The target was a restriction alleviation protein of the Lar family, or possibly one domain of it.

Target sequence: MKPMMNDDGLLECPFCGGISAYKDYCHHRSMHNVACGDCGCGTDEWLYEEGAVKSWNTRNGHLYTADDYKQDAVERANGL

Starting antibody Fv, numbered sequentially along each chain: VH: EVQLVESGGVLVKPGGSLKLSCAASGFTFDKYHMSWVRQTPEKRLEWVATILDDGSYQYYTDDVKGRFTVSRDNARNNLFLQMSHLRSEDTGIYYCSRFEPGKGFDFWGRGTTLTVSS VL: DIQMTQSPTSLSVSVGETVTITCRISENIFGYLAWYQQKEGKSPQLLVYAADNLADGVPSRFSGSGSGTQYSLKINSLQSEDFGNYYCQHYFQYPFTFGGGTKVEIK

All structures and binding effects described here were computed rather than measured.

## Design 1: VH 56 and VL 32

VH Ser56Val/VL Tyr32Arg was predicted to weaken binding relative to the starting antibody, which remained the current lead. VL Tyr32, in CDR-L1, had packed against target Tyr48 and Glu50 and hydrogen-bonded to Glu50, while VH Ser56, in CDR-H2, only grazed target His28. The variant could not be placed reliably, so there was no evidence that arginine paired with Glu50, and neither mutation could be singled out.

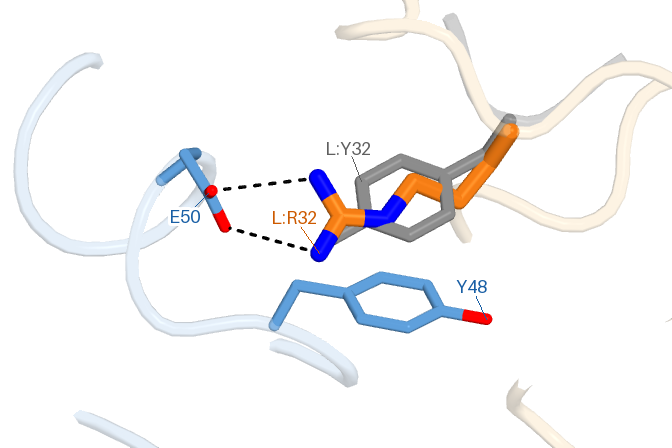
VL Tyr32Arg beside target Tyr48 and Glu50, with the old side chain gray, the new one orange and target residues blue. In every panel, a dashed line is a polar contact in that particular model; only those that persist from model to model count as bonds in the text.

## Design 2: VL 27

VL Glu27Ala left the predicted hold on the target about as it was. Alanine gave up a salt bridge to target Lys54. Elsewhere, VL Gln93 lost its packing on target Trp46, and VH Ser56 gained a hydrogen bond to the target His28 backbone. The salt bridge seemed dispensable, as solvent-exposed ion pairs often are, but the current lead kept Glu27.

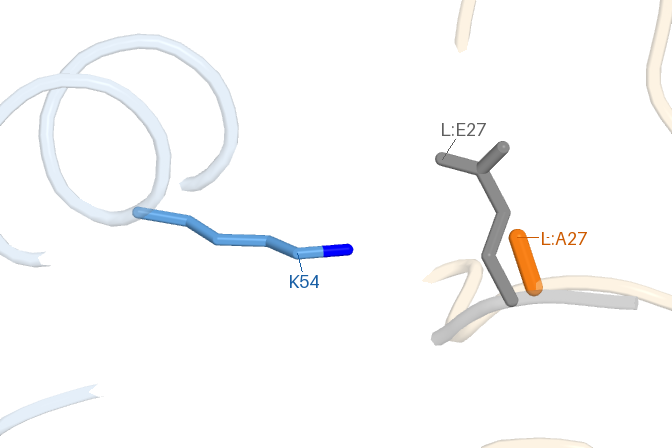
VL Glu27Ala beside target Lys54.

## Design 3: VH 57 and VL 91

In our computational screen, VH Tyr57Phe/VL Tyr91Phe left binding essentially unchanged and was not carried forward. Each mutation removed only a hydroxyl. VH Phe57 still packed on target His28 and Arg29, and VL Phe91 kept the backbone hydrogen bond to target Tyr48, although VH Pro101 stopped packing on that residue. Neither hydroxyl appeared to matter much.

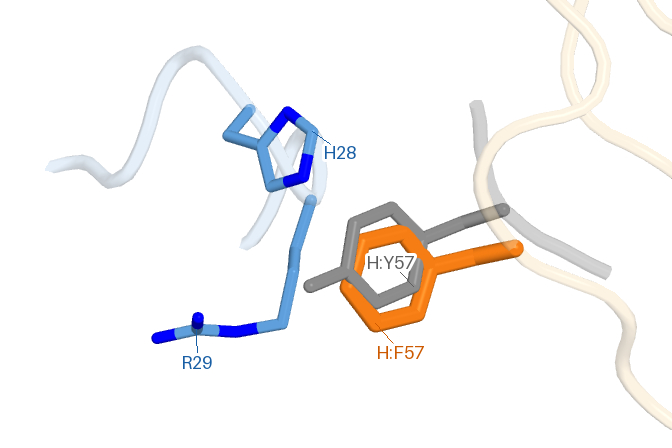
VH Tyr57Phe beside target His28 and Arg29.

## Design 4: VH 99 and VL 32

For VH Phe99Leu/VL Tyr32Glu, predicted affinity fell far below that of the current lead. No dependable binding pose emerged. VH Phe99, in CDR-H3, had only brushed target Leu47 and Tyr48. Glutamate at VL 32 removed a ring that packed on Tyr48 and could have repelled target Glu50, a plausible cause, though the paired mutations prevented a firm assignment.

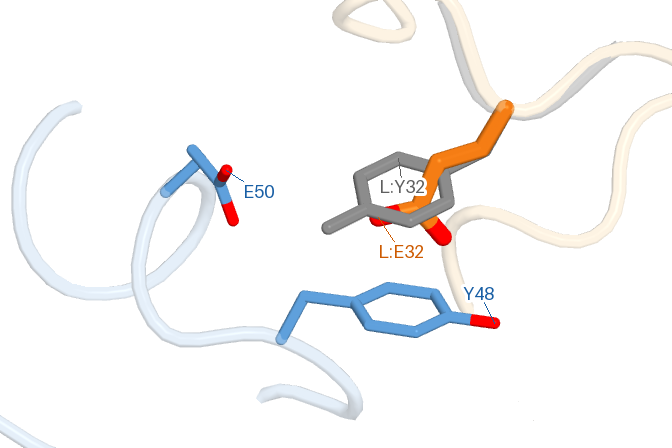
VL Tyr32Glu beside target Tyr48 and Glu50, with the variant laid onto the earlier design's pose.

## Design 5: VH 54 and VL 93

VH Asp54Asn/VL Gln93Asn received a prediction of improved binding and became the current lead. In CDR-L3, the shorter VL Asn93 kept the packing on target Trp46 and added a hydrogen bond to the target Leu47 backbone. VH 54 made no lasting contact before or after, but nearby VH Leu52 gained packing on target Ser30, and VH Ser56 formed hydrogen bonds with target His28. Either mutation, or both, could have been responsible.

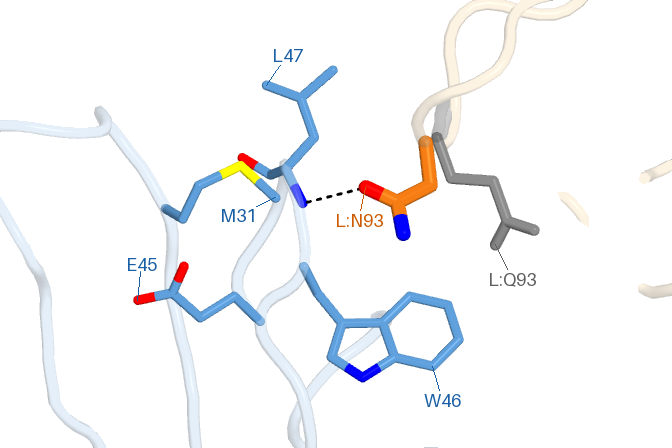
VL Gln93Asn beside target Met31, Glu45, Trp46 and Leu47.

## Design 6: VH 57 and VL 32

VH Tyr57Leu/VL Tyr32Ala left the modelled grip much looser than the current lead's. In that lead, VH Tyr57 lay against target Arg29 and VL Tyr32 against target Tyr48. With both rings gone, the antibody had no convincing placement. Losing flat packing surfaces on two parts of the site probably hurt, but their shares could not be separated.

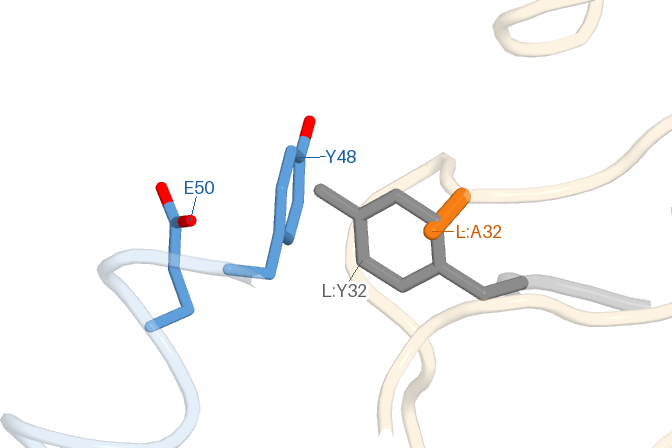
VL Tyr32Ala beside target Tyr48 and Glu50.

## Design 7: VH 52

VH Leu52Asp was predicted to weaken binding sharply. Leucine had packed on target Arg29 and Ser30, and the aspartate variant yielded no trustworthy pose. An acid near an arginine can look attractive, but this position seemed to need nonpolar bulk. Aspartate offers little of that and is costly to strip of water.

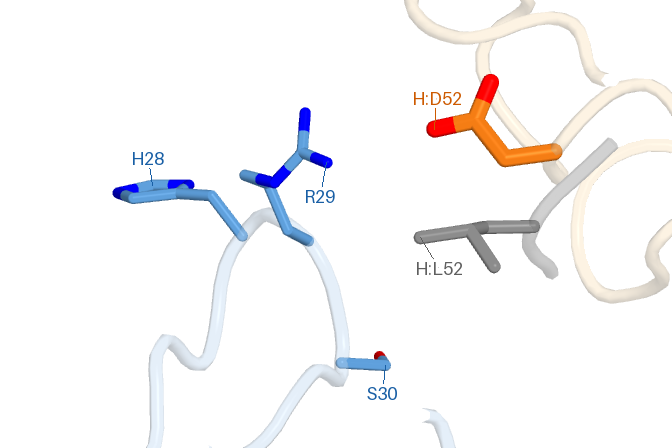
VH Leu52Asp beside target His28, Arg29 and Ser30.

## Design 8: VL 93

With VL Asn93Asp, computed affinity did not depart appreciably from the current lead, which kept Asn93. Aspartate still packed on target Trp46 but, lacking the amide donor, lost the hydrogen bond to the Leu47 backbone. VH Phe99 also lost its packing on Leu47. The result suggested that this hydrogen bond alone did not explain the gain in Design 5.

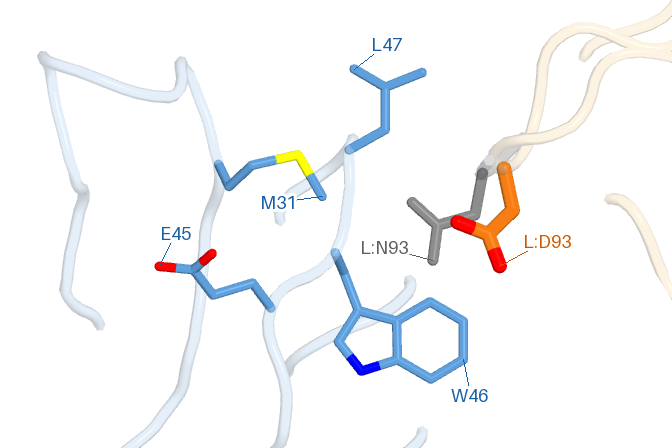
VL Asn93Asp beside target Met31, Glu45, Trp46 and Leu47.

## Design 9: VL 32

For VL Tyr32His, the prediction was weaker binding than the current lead. Histidine still packed on target Tyr48, and VL Tyr91 gained packing there too, so the contacts did not explain the decline. A smaller, more polar ring may simply have covered Tyr48 less well. This single mutation gave the most direct support for keeping tyrosine.

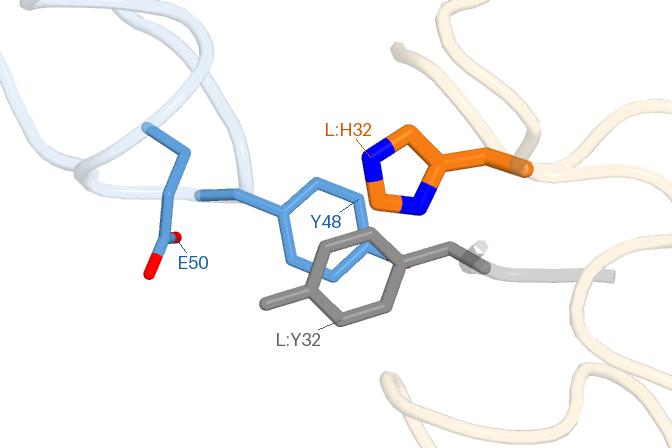
VL Tyr32His beside target Tyr48 and Glu50.

## Design 10: VH 56

VH Ser56Arg loosened the predicted hold relative to the current lead. Serine had hydrogen-bonded to target His28 through both its backbone and its hydroxyl, whereas arginine found no stable contact. VH Leu52 also lost target Ser30, and VH Tyr59 lost its hydrogen bond to the Arg29 backbone and its packing on Met31. A long, positive side chain apparently kept CDR-H2 from settling against this basic stretch of the target.

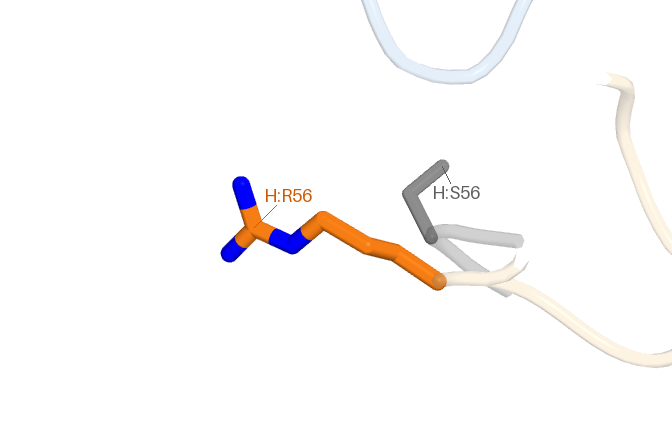
VH Ser56Arg, with the old binder laid onto the new pose and no target residue close enough to draw.

## Design 11: VH 52 and VH 99

The screen predicted that VH Leu52Gln/VH Phe99Val would bind more weakly than the current lead. Glutamine traded packing on target Arg29 and Ser30 for a hydrogen bond to the His28 backbone, and the smaller valine no longer reached target Leu47. The hydrogen bonds from VH Ser56 and Tyr59 also disappeared. One new polar contact did not appear to repay these combined losses.

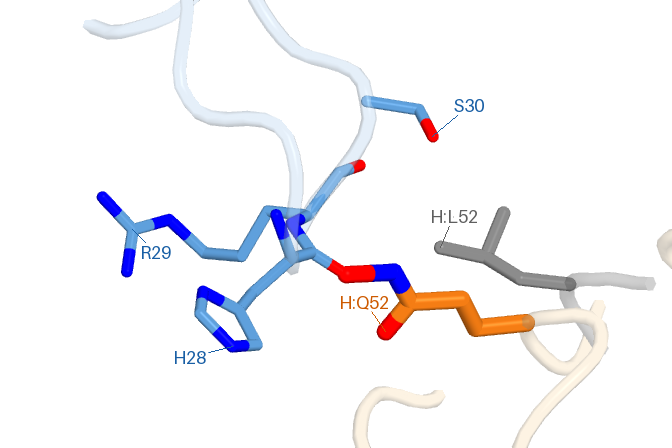
VH Leu52Gln beside target His28, Arg29 and Ser30.

## Design 12: VL 30

VL Phe30Leu brought a large improvement in predicted affinity and joined the Design 5 mutations in the current lead. Leucine packed on the same target helix residues as phenylalanine, Glu50 and Lys54, while VL Asn28 gained packing on Lys54. That modest change hardly explained the size of the effect. The smaller, branched side chain may have fitted their aliphatic portions better, letting CDR-L1 sit closer.

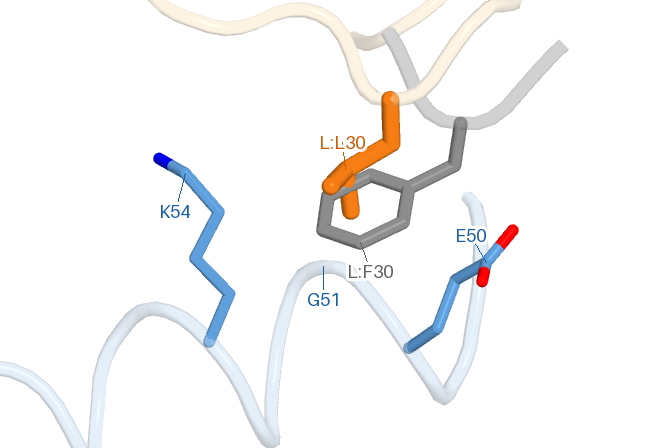
VL Phe30Leu beside target Glu50, Gly51 and Lys54.

## Design 13: VH 31

VH Lys31Glu was predicted to bind about as well as the current lead and was not retained. Neither side chain at this CDR-H1 position made sustained contact with the target, which probably explained why even a charge reversal mattered so little.

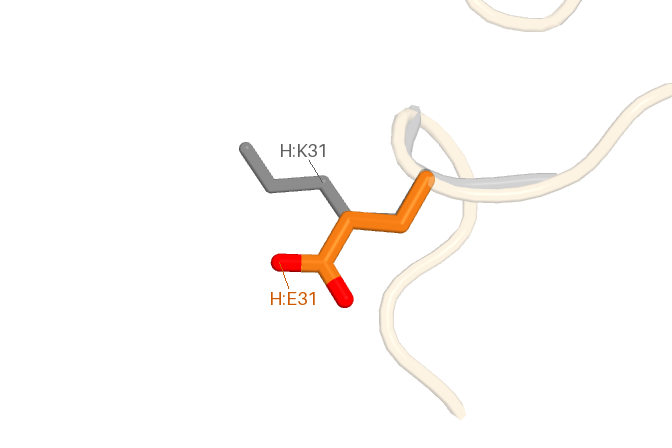
VH Lys31Glu, with no target residue close enough to draw.

## Design 14: VH 52 and VH 101

VH Leu52Asp/VH Pro101Ile left the computed hold far looser than the current lead's. In CDR-H3, isoleucine preserved proline's packing and backbone hydrogen bond with target Tyr48 and added packing on Leu47. Aspartate, however, lost target Arg29 and Ser30 and only skimmed His28, while VH Ser56 lost its hydrogen bonds and VH Tyr59 came off target Met31. Given Design 7, aspartate was the likelier cause, and isoleucine's own effect remained unknown.

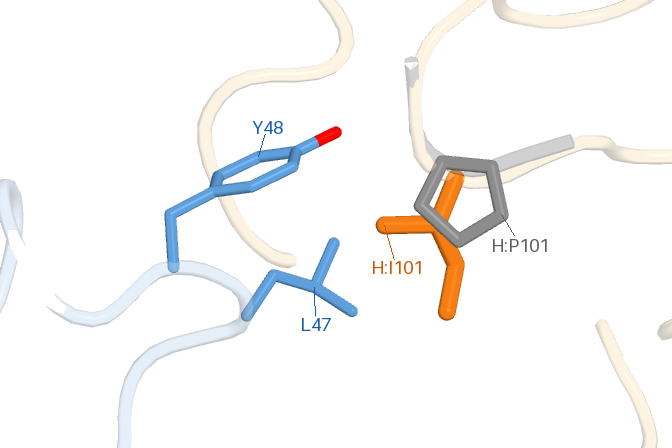
VH Pro101Ile beside target Leu47 and Tyr48.

## Design 15: VH 59 and VL 92

In the screen, VH Tyr59Arg/VL Phe92Trp was predicted to weaken binding greatly. Arginine kept the packing on target Met31 but lost the hydrogen bond to the Arg29 backbone. Tryptophan retained phenylalanine's contacts with target Trp46 and Gly51 and extended to Tyr48 and Glu50. Wider contact did not ensure a better design: the larger ring may have crowded the site, or added positive charge near Arg29 may have been unfavorable.

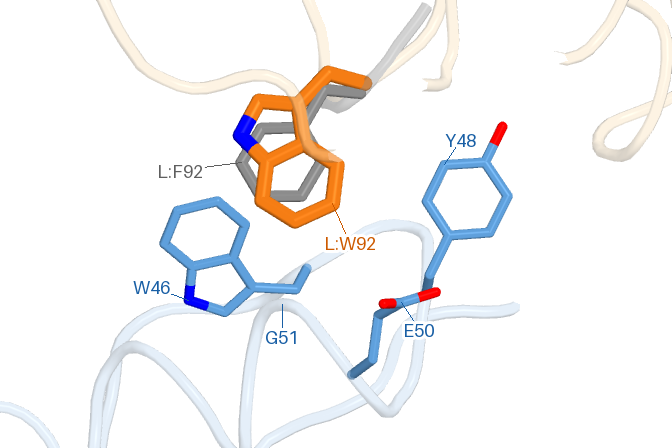
VL Phe92Trp beside target Trp46, Tyr48, Glu50 and Gly51.

## Design 16: VH 57 and VL 92

Predicted affinity declined from the current lead with VH Tyr57Met/VL Phe92Leu. Methionine kept contact with target His28 and Arg29, but VH Leu52, Ser56 and Tyr59 each lost an interaction. VL Leu92 still touched target Trp46 but no longer reached Gly51, where the absence of a side chain leaves room for a ring to lie against the helix. Either lost ring could have contributed.

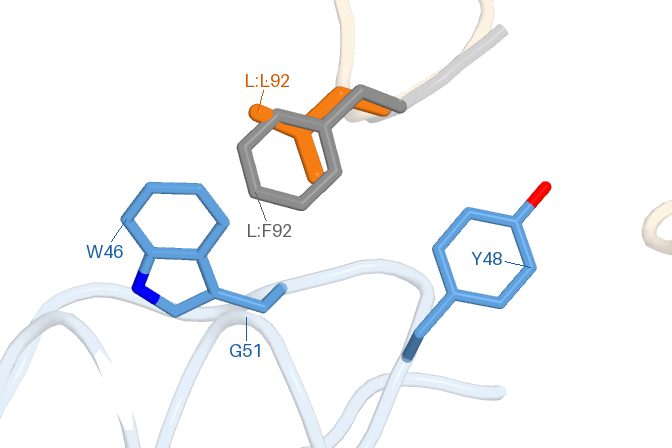
VL Phe92Leu beside target Trp46, Tyr48 and Gly51.

## Design 17: VH 102

VH Gly102Glu was called essentially unchanged in predicted binding, and the current lead stood. Neither residue engaged the target consistently, although neighboring VH Pro101 lost its packing on target Tyr48. This CDR-H3 position seemed to tolerate an acidic side chain without benefiting from it.

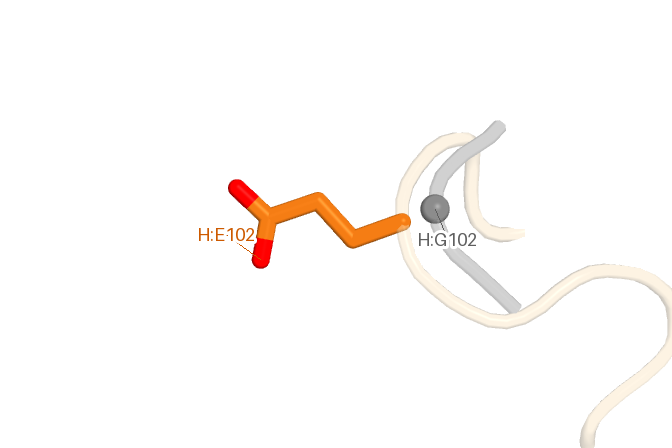
VH Gly102Glu, with no target residue close enough to draw.

## The final design and the target's preferences

The best design overall was Design 12, carrying VH Asp54Asn/VL Phe30Leu/VL Gln93Asn. It was predicted to bind far better than the starting antibody, with moderate confidence in the modelled interface.

Final sequence: VH: EVQLVESGGVLVKPGGSLKLSCAASGFTFDKYHMSWVRQTPEKRLEWVATILDNGSYQYYTDDVKGRFTVSRDNARNNLFLQMSHLRSEDTGIYYCSRFEPGKGFDFWGRGTTLTVSS VL: DIQMTQSPTSLSVSVGETVTITCRISENILGYLAWYQQKEGKSPQLLVYAADNLADGVPSRFSGSGSGTQYSLKINSLQSEDFGNYYCQHYFNYPFTFGGGTKVEIK

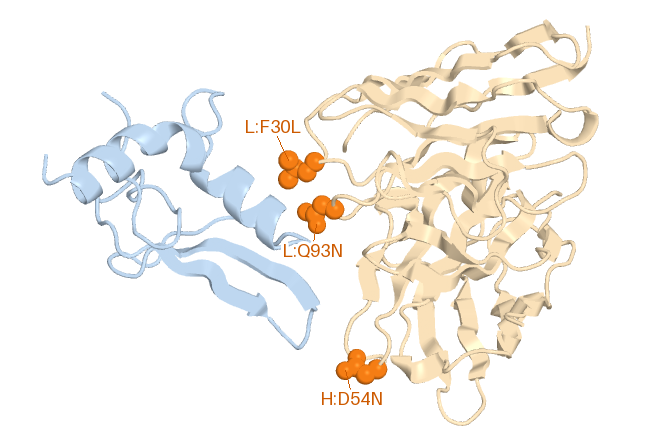
The final complex, with the target pale blue, the binder pale orange and side chains that differ from the start as orange spheres.

Around the target loop from Trp46 to Tyr48, the predictions favored mostly aromatic packing. VL Tyr32 covered Tyr48 and hydrogen-bonded to Glu50, VL Phe92 spanned Trp46 and Gly51, and VL Tyr94, VL Phe96 and VH Phe99 met Leu47. The backbones of VL Tyr91 and VH Pro101 bonded to Tyr48, and VL Asn93 bonded to the Glu45 and Leu47 backbones, though aspartate was tolerated there. Against the helix at Glu50 and Lys54, leucine at VL 30 was strongly favored over phenylalanine.

Along target His28 to Met31, the predictions favored an uncharged contact surface on CDR-H2: nonpolar Leu52, small hydrogen-bonding Ser56, an aromatic ring at VH 57, and Tyr59. They argued against aspartate at VH 52, arginine at VH 56 and replacing VL Tyr32. More tentatively, since these were tested only in pairs, they argued against replacing VH Tyr59 or resizing VL Phe92 or VH Phe99. Charge changes at VL 27, VH 31 and VH 102 made little difference, so modelled binding appeared to depend more on close fit than on charge pairing.